Researcher: The surface in question is a mostly helical patch, with an adjoining loop, on the bacterial large ribosomal subunit protein uL22. A 75-residue minibinder covers it.

The target is: MEKKALLKYTKIGPRKARRIADQIRKKTVDQALFFLGAMKNRQKAIEPIEKTLKSAVANLAVEQPNIDTEKLFVKEVLVDGGPMQKRIRPRAQGRAYSRLKRTSHITIIISD

The starting binder is: DEEEEEVIKEYRKLFKKKKDLYKDLKELIEKEGGVPISPSTIKTLIFIFKRKLAQGYSPEEAIKKILKLVRDFDQ

Co-folded model of the target and the binder:
Amino acid sequence: MEKKALLKYTKIGPRKARRIADQIRKKTVDQALFFLGAMKNRQKAIEPIEKTLKSAVANLAVEQPNIDTEKLFVKEVLVDGGPMQKRIRPRAQGRAYSRLKRTSHITIIISD
Amino acid sequence: DEEEEEVIKEYRKLFKKKKDLYKDLKELIEKEGGVPISPSTIKTLIFIFKRKLAQGYSPEEAIKKILKLVRDFDQ
């Protein structure tokens, strides 16, 4: 049984997202959630990923009440580059230059 | 582990009194782990704990599994 969760247009650059993905890939859902919760204060970019994983686990548990969540693991974490977002921020001390911010699409697949 | 079983028995008594789960779990884990646990980590462990209860594990079994998760992470 697999559950796919997609996080589109997240404001996390693909390079950083891939580093986070590497830390949770092939771990049990419990281990991955613990890692994300422990690291969230150091990297705010982790919070959307943690929320997505929590929702996937909760939704799967509702859909399959008999599933053993102890055996759920992160089978795949796929990171695709998303569109760049134009960001304009005026600064009090000078003109802000227009900046492009990279986004990512992150796909998390959990399986038993 | 005699100390782990004693802690689990103490938690069983507190759980029956409908104590604040966040505070009780935080105190238990910090006592057993010997290090402070951040609020974000405790909230995530509470999520995991509730999932284990919904799966049908007893509070004692769920706490034992959470303590193992915390212990294994530090190694």
């Amino acid at each position: 049984m697999e559950k796919k969760a997609l996080l589109k247009y997240t404001k996390i650059g693909p390079r950083k997202a891939r580093r986070i993905a590497d830390q949770i890939r092939k771990k049990t859902v419990d281990q991955a959630l613990f890692f994300l919760g422990a690291m969230k204060n150091r990297q705010k970019a982790i919070e959307p990923i943690e929320k997505t994983l929590k929702s996937a686990v909760a939704n799967l548990a509702v859909e399959q009440p008999n599933i053993d969540t102890e055996k759920l693991f992160v089978k795949e974490v796929l990171v695709d580059g998303g569109p760049m977002q134009k960001r304009i921020r005026p600064r009090a001390q000078g003109r802000a230059y227009s900046r492009l911010k990279r986004t990512s699409h992150i796909t998390i697949i959990i399986s038993d | 582990d005699e100390e782990e079983e004693e802690v689990i028995k103490e938690y069983r008594k507190l759980f029956k009194k409908k104590k604040d789960l966040y505070k009780d779990l935080k105190e238990l884990i910090e006592k057993e782990g010997g290090v402070p646990i951040s609020p974000s980590t405790i909230k995530t462990l509470i999520f995991i704990f509730k999932r284990k209860l919904a799966q049908g594990y007893s509070p004692e079994e769920a706490i034992k599994k959470i303590l193992k998760l915390v212990r294994d992470f530090d190694q």

How do they meet?

Modeller: All structures and binding changes here are computed predictions, not laboratory measurements. The binder's third and fourth helices cover the target's Leu33 and Phe34, with polar contacts extending to its Asp30, Glu50 and Glu70. Each variant carries substitutions in the parent, meaning the best binder so far.

Researcher: What is the effect of arginine in place of Ser40 and histidine in place of Tyr57?

Modeller: Negative, by prediction. On the third helix, Arg40 trades serine's hydrogen bond to the target's Gly37 backbone for a salt bridge with its Glu50. In the following loop, His57 loses tyrosine's packing against target Glu70. The new charge pair apparently fails to offset the losses.

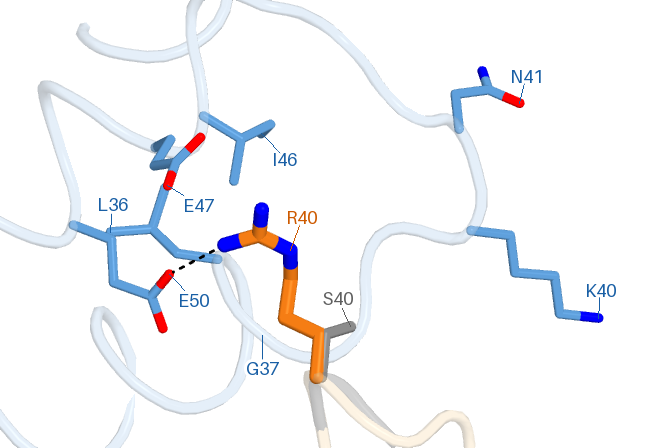
Arginine in place of Ser40 near target Gly37 and Glu50, with the old side chain gray, the new one orange and target residues blue. These views use one predicted model apiece and draw its polar contacts as dashes; the description keeps to bonds found in a majority of the models.

Researcher: Is a variant with aspartate in place of Gln55 and tyrosine in place of Leu69 worth synthesizing for tighter binding?

Modeller: No, it is predicted to bind worse. Tyr69, on the fourth helix, keeps leucine's packing partners and adds a hydrogen bond to target Asp30. Asp55, on the third, hydrogen-bonds to the target backbone, as glutamine does, but brings negative charge close to target Asp68. That repulsion may outweigh the gains.

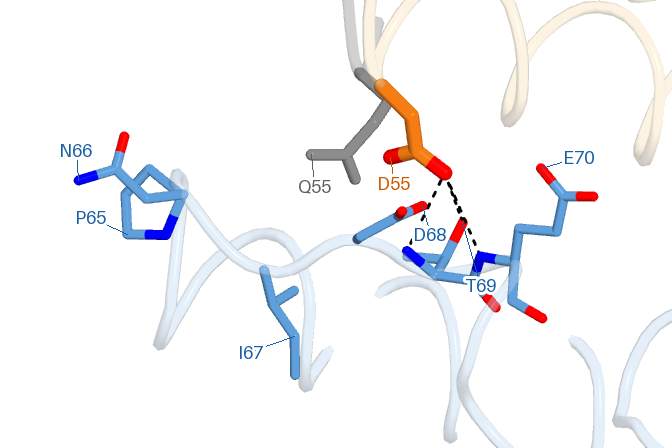
Aspartate in place of Gln55, with target Asp68, Thr69 and Glu70.

Researcher: Do alanine in place of Thr41 and alanine in place of Gln55 improve binding?

Modeller: Yes, predicted binding goes up, and this becomes the parent. Where Thr41 rests on target Phe34, Ala41 meets target Ala38 and forms a backbone hydrogen bond with the neighbouring Gly37. Ala55 gives up glutamine's hydrogen bonds but stays against target Asp68, while binder Arg51 gains a bond to the target's Pro65 backbone. Smaller side chains may let the third helix settle better, though neither substitution is tested alone.

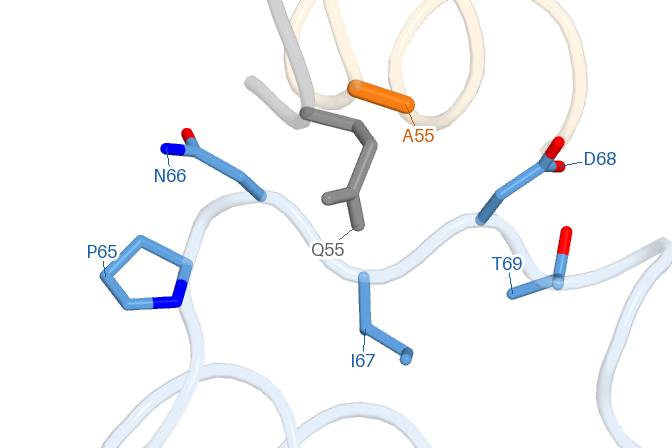
Alanine in place of Gln55, beside target Pro65 through Thr69.

Researcher: How is recognition affected by alanine in place of Lys52 and isoleucine in place of Tyr57?

Modeller: It is predicted to suffer. Lys52, on the third helix, forms salt bridges with the target's Asp30, Asp68 and Glu70, which alanine cannot replace. Ile57 only grazes target Asp68, to which the parent's tyrosine hydrogen-bonds. This acidic patch is probably left short of partners.

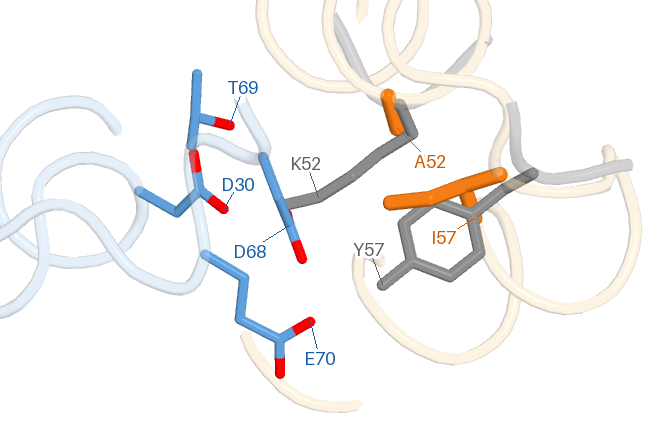
Alanine in place of Lys52 and isoleucine in place of Tyr57, with target Asp30, Asp68 and Glu70.

Researcher: Is the target held less tightly with tyrosine in place of Ser38 and valine in place of Arg51?

Modeller: Yes, less tightly in the model. Tyr38, in a loop, makes only glancing contact, much like serine. Val51 lies against target Val57 but loses arginine's hydrogen bond to target Pro65, and binder Lys52 and Ala55 let go of target Asp68. A looser hold on the target's loop may be the cause.

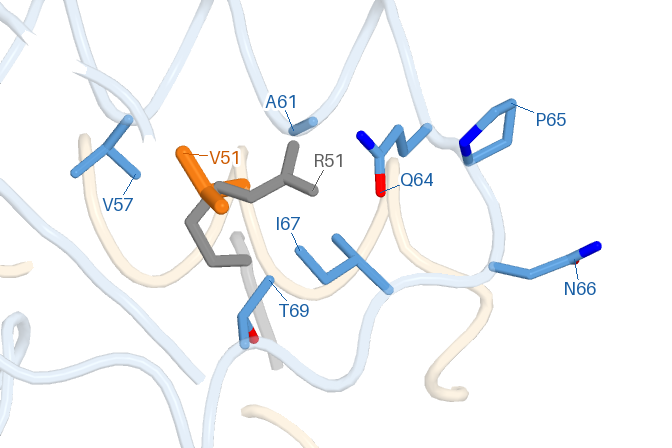
Valine in place of Arg51, with target Val57, Pro65 and Thr69.

Researcher: So with tryptophan in place of Arg51 and asparagine in place of Lys52, does binding go down?

Modeller: Yes, it is expected to drop. Trp51 finds the target's Val57, Thr69 and Ile67 backbone, but the short, neutral Asn52 forfeits lysine's salt bridges. Again the acidic patch loses a partner, which plausibly costs more than tryptophan supplies.

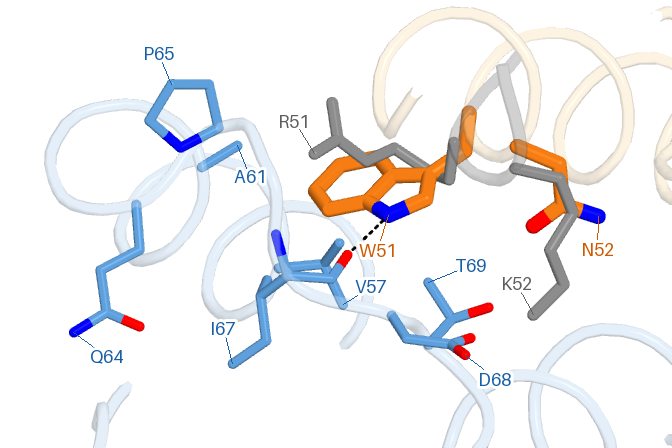
Tryptophan in place of Arg51 and asparagine in place of Lys52, with target Val57, Ile67 and Thr69.

Researcher: Briefly, what is the effect of glutamate in place of Arg51 and isoleucine in place of Tyr57?

Modeller: Neutral, by prediction, so the parent stays. Glu51 only skims the target, and Ile57 leans on target Asp68 without a hydrogen bond. Binder Lys65 gains a salt bridge to that aspartate, which may compensate, but the contacts don't clearly explain why losing arginine is tolerated here.

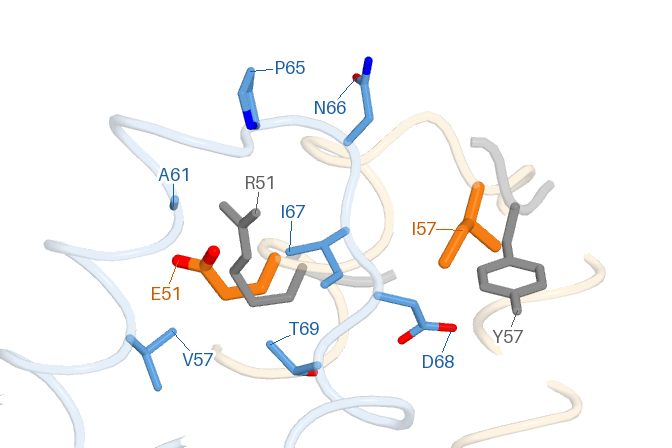
Glutamate in place of Arg51 and isoleucine in place of Tyr57, with target Val57, Ala61 and Asp68.

Researcher: Would tryptophan in place of Ile37 with methionine in place of Phe73 be worth making?

Modeller: Probably not; predicted binding looks unchanged, and neither is kept. Trp37, in a loop, loses isoleucine's contact with target Phe34. On the fourth helix, Met73 leaves the target's Ala38 but still covers its Phe34 and Phe35, suggesting that a long, flexible hydrophobic side chain can stand in for the ring.

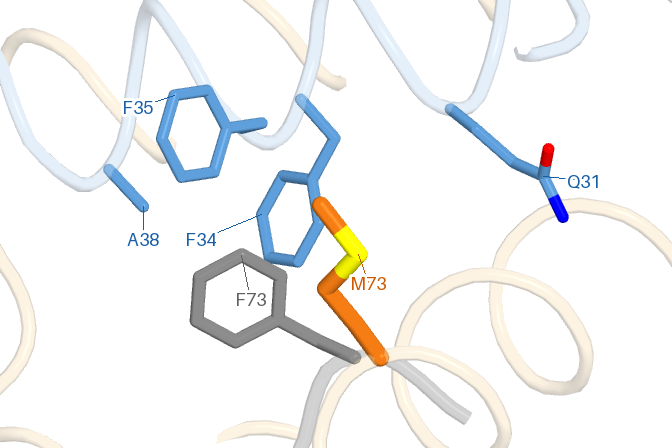
Methionine in place of Phe73, with target Phe34, Phe35 and Ala38.

Researcher: Is binding better with phenylalanine in place of Leu45 and leucine in place of Phe73?

Modeller: No, it is computed to be worse. Both new residues touch target Phe34, but Leu73 misses target Phe35, which phenylalanine and methionine reach. Binder Ser40 and Ala41 also lose their hydrogen bonds to target Gly37. Either shorter reach at 73 or extra bulk at 45 could be responsible.

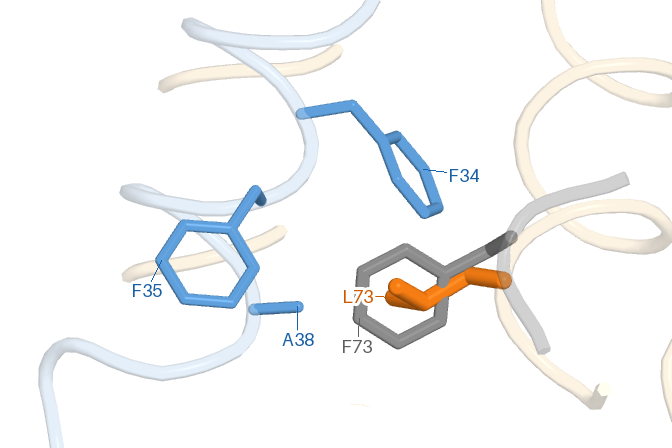
Leucine in place of Phe73, with target Phe34, Phe35 and Ala38.

Researcher: What happens to recognition with glutamate in place of Leu14 and alanine in place of Thr44?

Modeller: Predicted recognition improves, and both carry forward. Position 14, on the first helix, has no lasting target contact either way. On the third, Ala44 gives up threonine's hydrogen bond to target Glu50 and only brushes the target's Leu33, Phe34 and Gly37. A small residue may fit more easily there, but the contacts alone don't explain the gain.

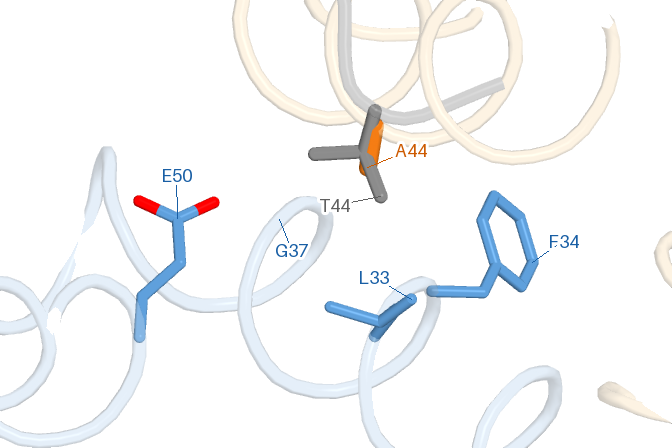
Alanine in place of Thr44, with target Leu33, Gly37 and Glu50.

Researcher: Does the hold loosen with glutamate in place of Ala44 and aspartate in place of Leu45?

Modeller: Yes, predicted binding is far weaker. Glu44 forms salt bridges with the target's Lys40 and Lys54 but also approaches its negative Glu50. Asp45 sets a charge against target Phe34, and binder Ala41 loses its contacts. Stripping water from carboxylates to cover a hydrophobic surface is probably costly.

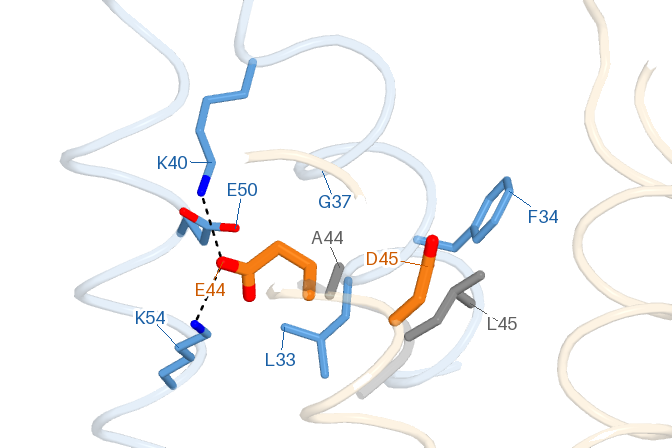
Glutamate in place of Ala44 and aspartate in place of Leu45, with target Phe34, Lys40, Glu50 and Lys54.

Researcher: If I introduce leucine in place of Ile48 and glutamine in place of Lys65, does binding fall?

Modeller: Yes, it falls in the prediction. Leu48 meets the target's Asp30 and Leu33, as isoleucine does. Gln65, on the fourth helix, loses the salt bridge to target Glu70, and binder Lys52 loses its bridge to target Asp68. Weaker charge pairing seems likely, although leucine's different shape could contribute.

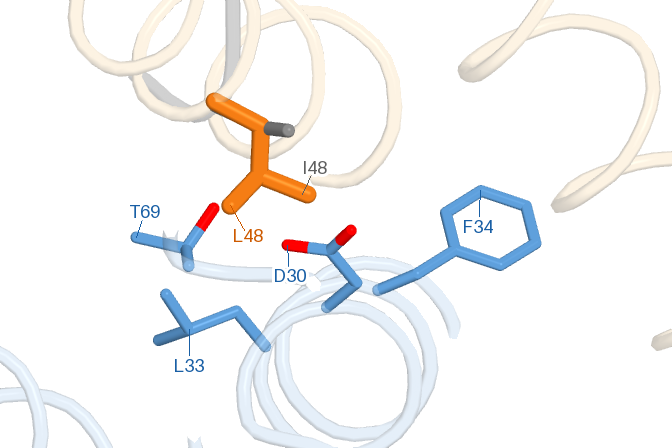
Leucine in place of Ile48, with target Asp30, Leu33 and Phe34.

Researcher: What comes of phenylalanine in place of Tyr11 and histidine in place of Gly33?

Modeller: Improvement, by prediction, making this the parent. These positions, on the first and second helices, have no persistent target contact before or after, so contacts offer no explanation. An effect on the binder's own fold is possible.

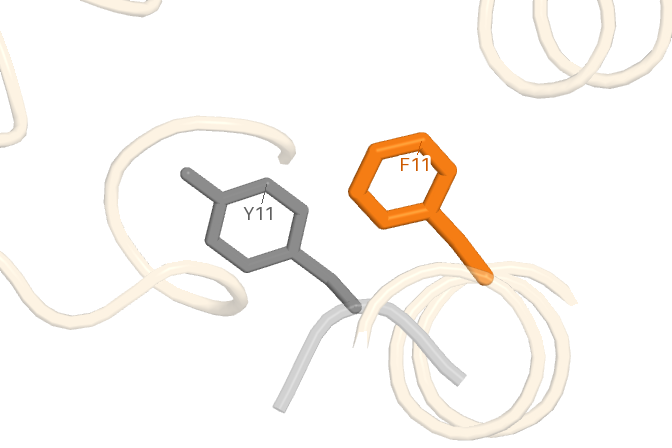
Phenylalanine in place of Tyr11, with the old binder laid onto the new pose and no target residue near enough to draw.

Researcher: Is proline in place of Tyr22 with glutamine in place of Arg51 worth synthesizing?

Modeller: No, weaker binding is expected. Gln51 stays against target Thr69 but lacks arginine's hydrogen bonds to the target's Pro65 and Ile67 backbone. Position 22 makes no steady contact, yet proline could distort the second helix, so either substitution may be at fault.

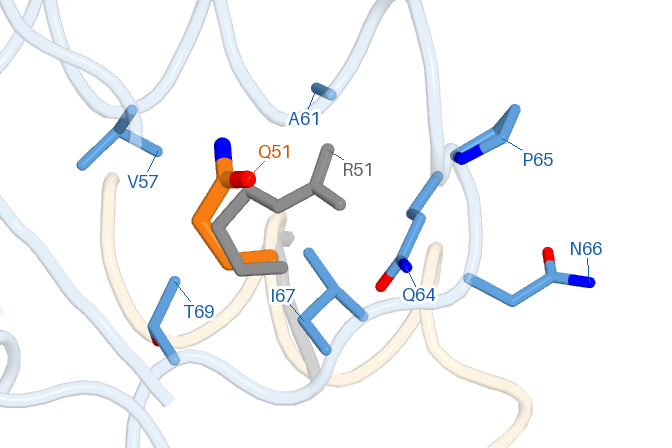
Glutamine in place of Arg51, with target Pro65, Ile67 and Thr69.

Researcher: Do arginine in place of Lys16 and serine in place of Ala54 help binding?

Modeller: No, modelled binding stays about the same, and the parent stands. Position 16, on the first helix, remains off the interface. Ser54, on the third, just grazes the target's Pro65 and Asn66, as alanine does.

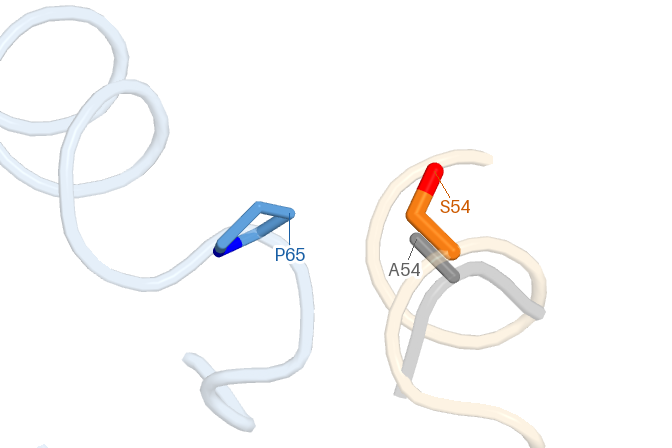
Serine in place of Ala54, beside target Pro65.

Researcher: How does recognition respond to tyrosine in place of Ala41 and phenylalanine in place of Ala44?

Modeller: It suffers greatly in the prediction. Tyr41 lies on the target's Phe34 and Ala38, and Phe44 spreads across its Leu33, Leu36, Gly37, Lys40 and Glu50. However, binder positions 40 and 41 lose their hydrogen bonds to target Gly37. Glycine lets a neighbouring helix come very close, and these rings probably wedge the backbones apart.

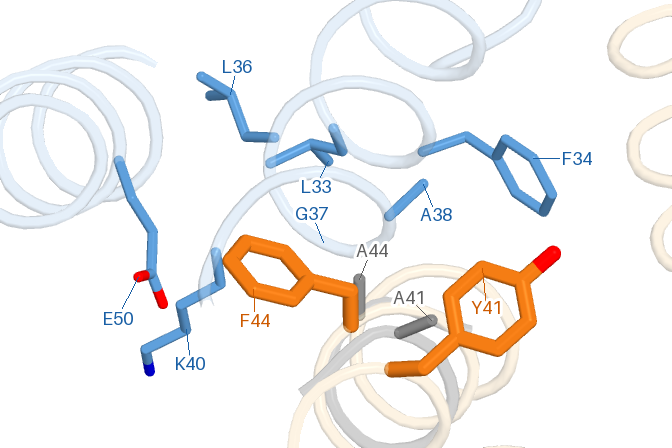
Tyrosine in place of Ala41 and phenylalanine in place of Ala44, with target Leu33, Phe34, Gly37 and Ala38.

Researcher: Is the target bound less tightly with serine in place of Asp1 and tyrosine in place of Lys52?

Modeller: No, about equally tightly by prediction, so neither is kept. Position 1, at the chain's tip, has no stable contact. Tyr52 loses the salt bridges but rests against target Asp30 and hydrogen-bonds to it. Unlike alanine or asparagine, it still engages the acidic patch, which may be enough.

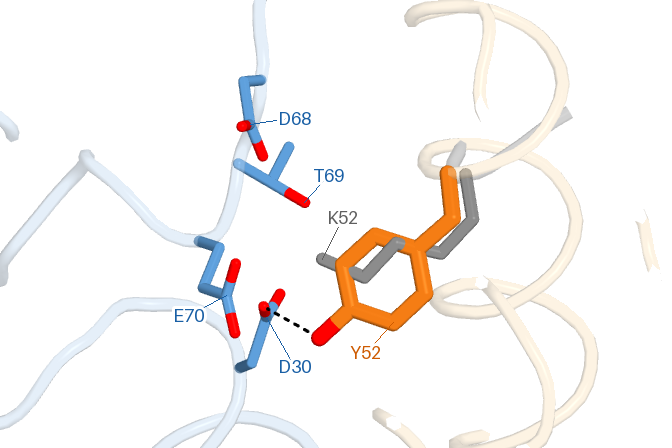
Tyrosine in place of Lys52, with target Asp30, Asp68 and Glu70.

Researcher: Which design comes out best overall?

Modeller: The current parent, whose modelled interface is confident and far better than the starting one. It carries alanine in place of Thr41, Thr44 and Gln55, phenylalanine in place of Tyr11, glutamate in place of Leu14 and histidine in place of Gly33.

Its sequence is: DEEEEEVIKEFRKEFKKKKDLYKDLKELIEKEHGVPISPSAIKALIFIFKRKLAAGYSPEEAIKKILKLVRDFDQ

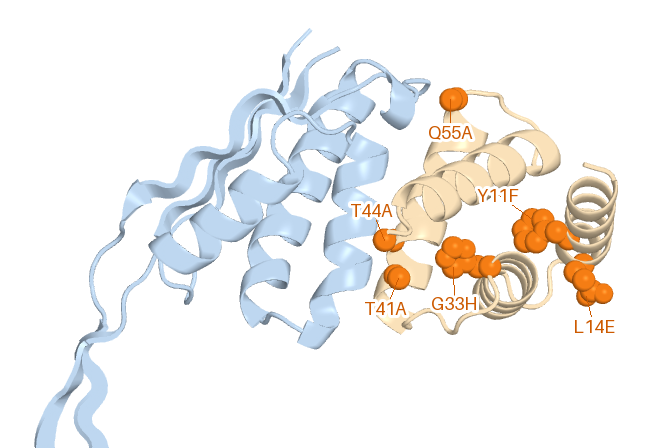
The whole final complex, with the target pale blue, the binder pale orange and side chains that differ from the start as orange spheres.

Researcher: What does this target want from a binder?

Modeller: Substitutions come in pairs here, so individual preferences are inferences. The predictions favor hydrophobic cover for the target's Leu33, Phe34 and Phe35, supplied by binder Leu45, Phe47, Ile48, Leu69, Val70 and phenylalanine or methionine at 73. They favor small residues at binder positions 40, 41 and 44, close to target Gly37, and alanine at 55.

For the target's Asp30, Asp68 and Glu70, they favor positive or hydrogen-bonding partners: lysine or tyrosine at binder position 52, supported by Tyr57 and Lys65. Binder Arg51 suits the target loop's backbone, though one variant manages without it.

They disfavor aspartate at binder position 55, short neutral residues at 52 and, most strongly, aromatic rings together at 41 and 44 or acids together at 44 and 45.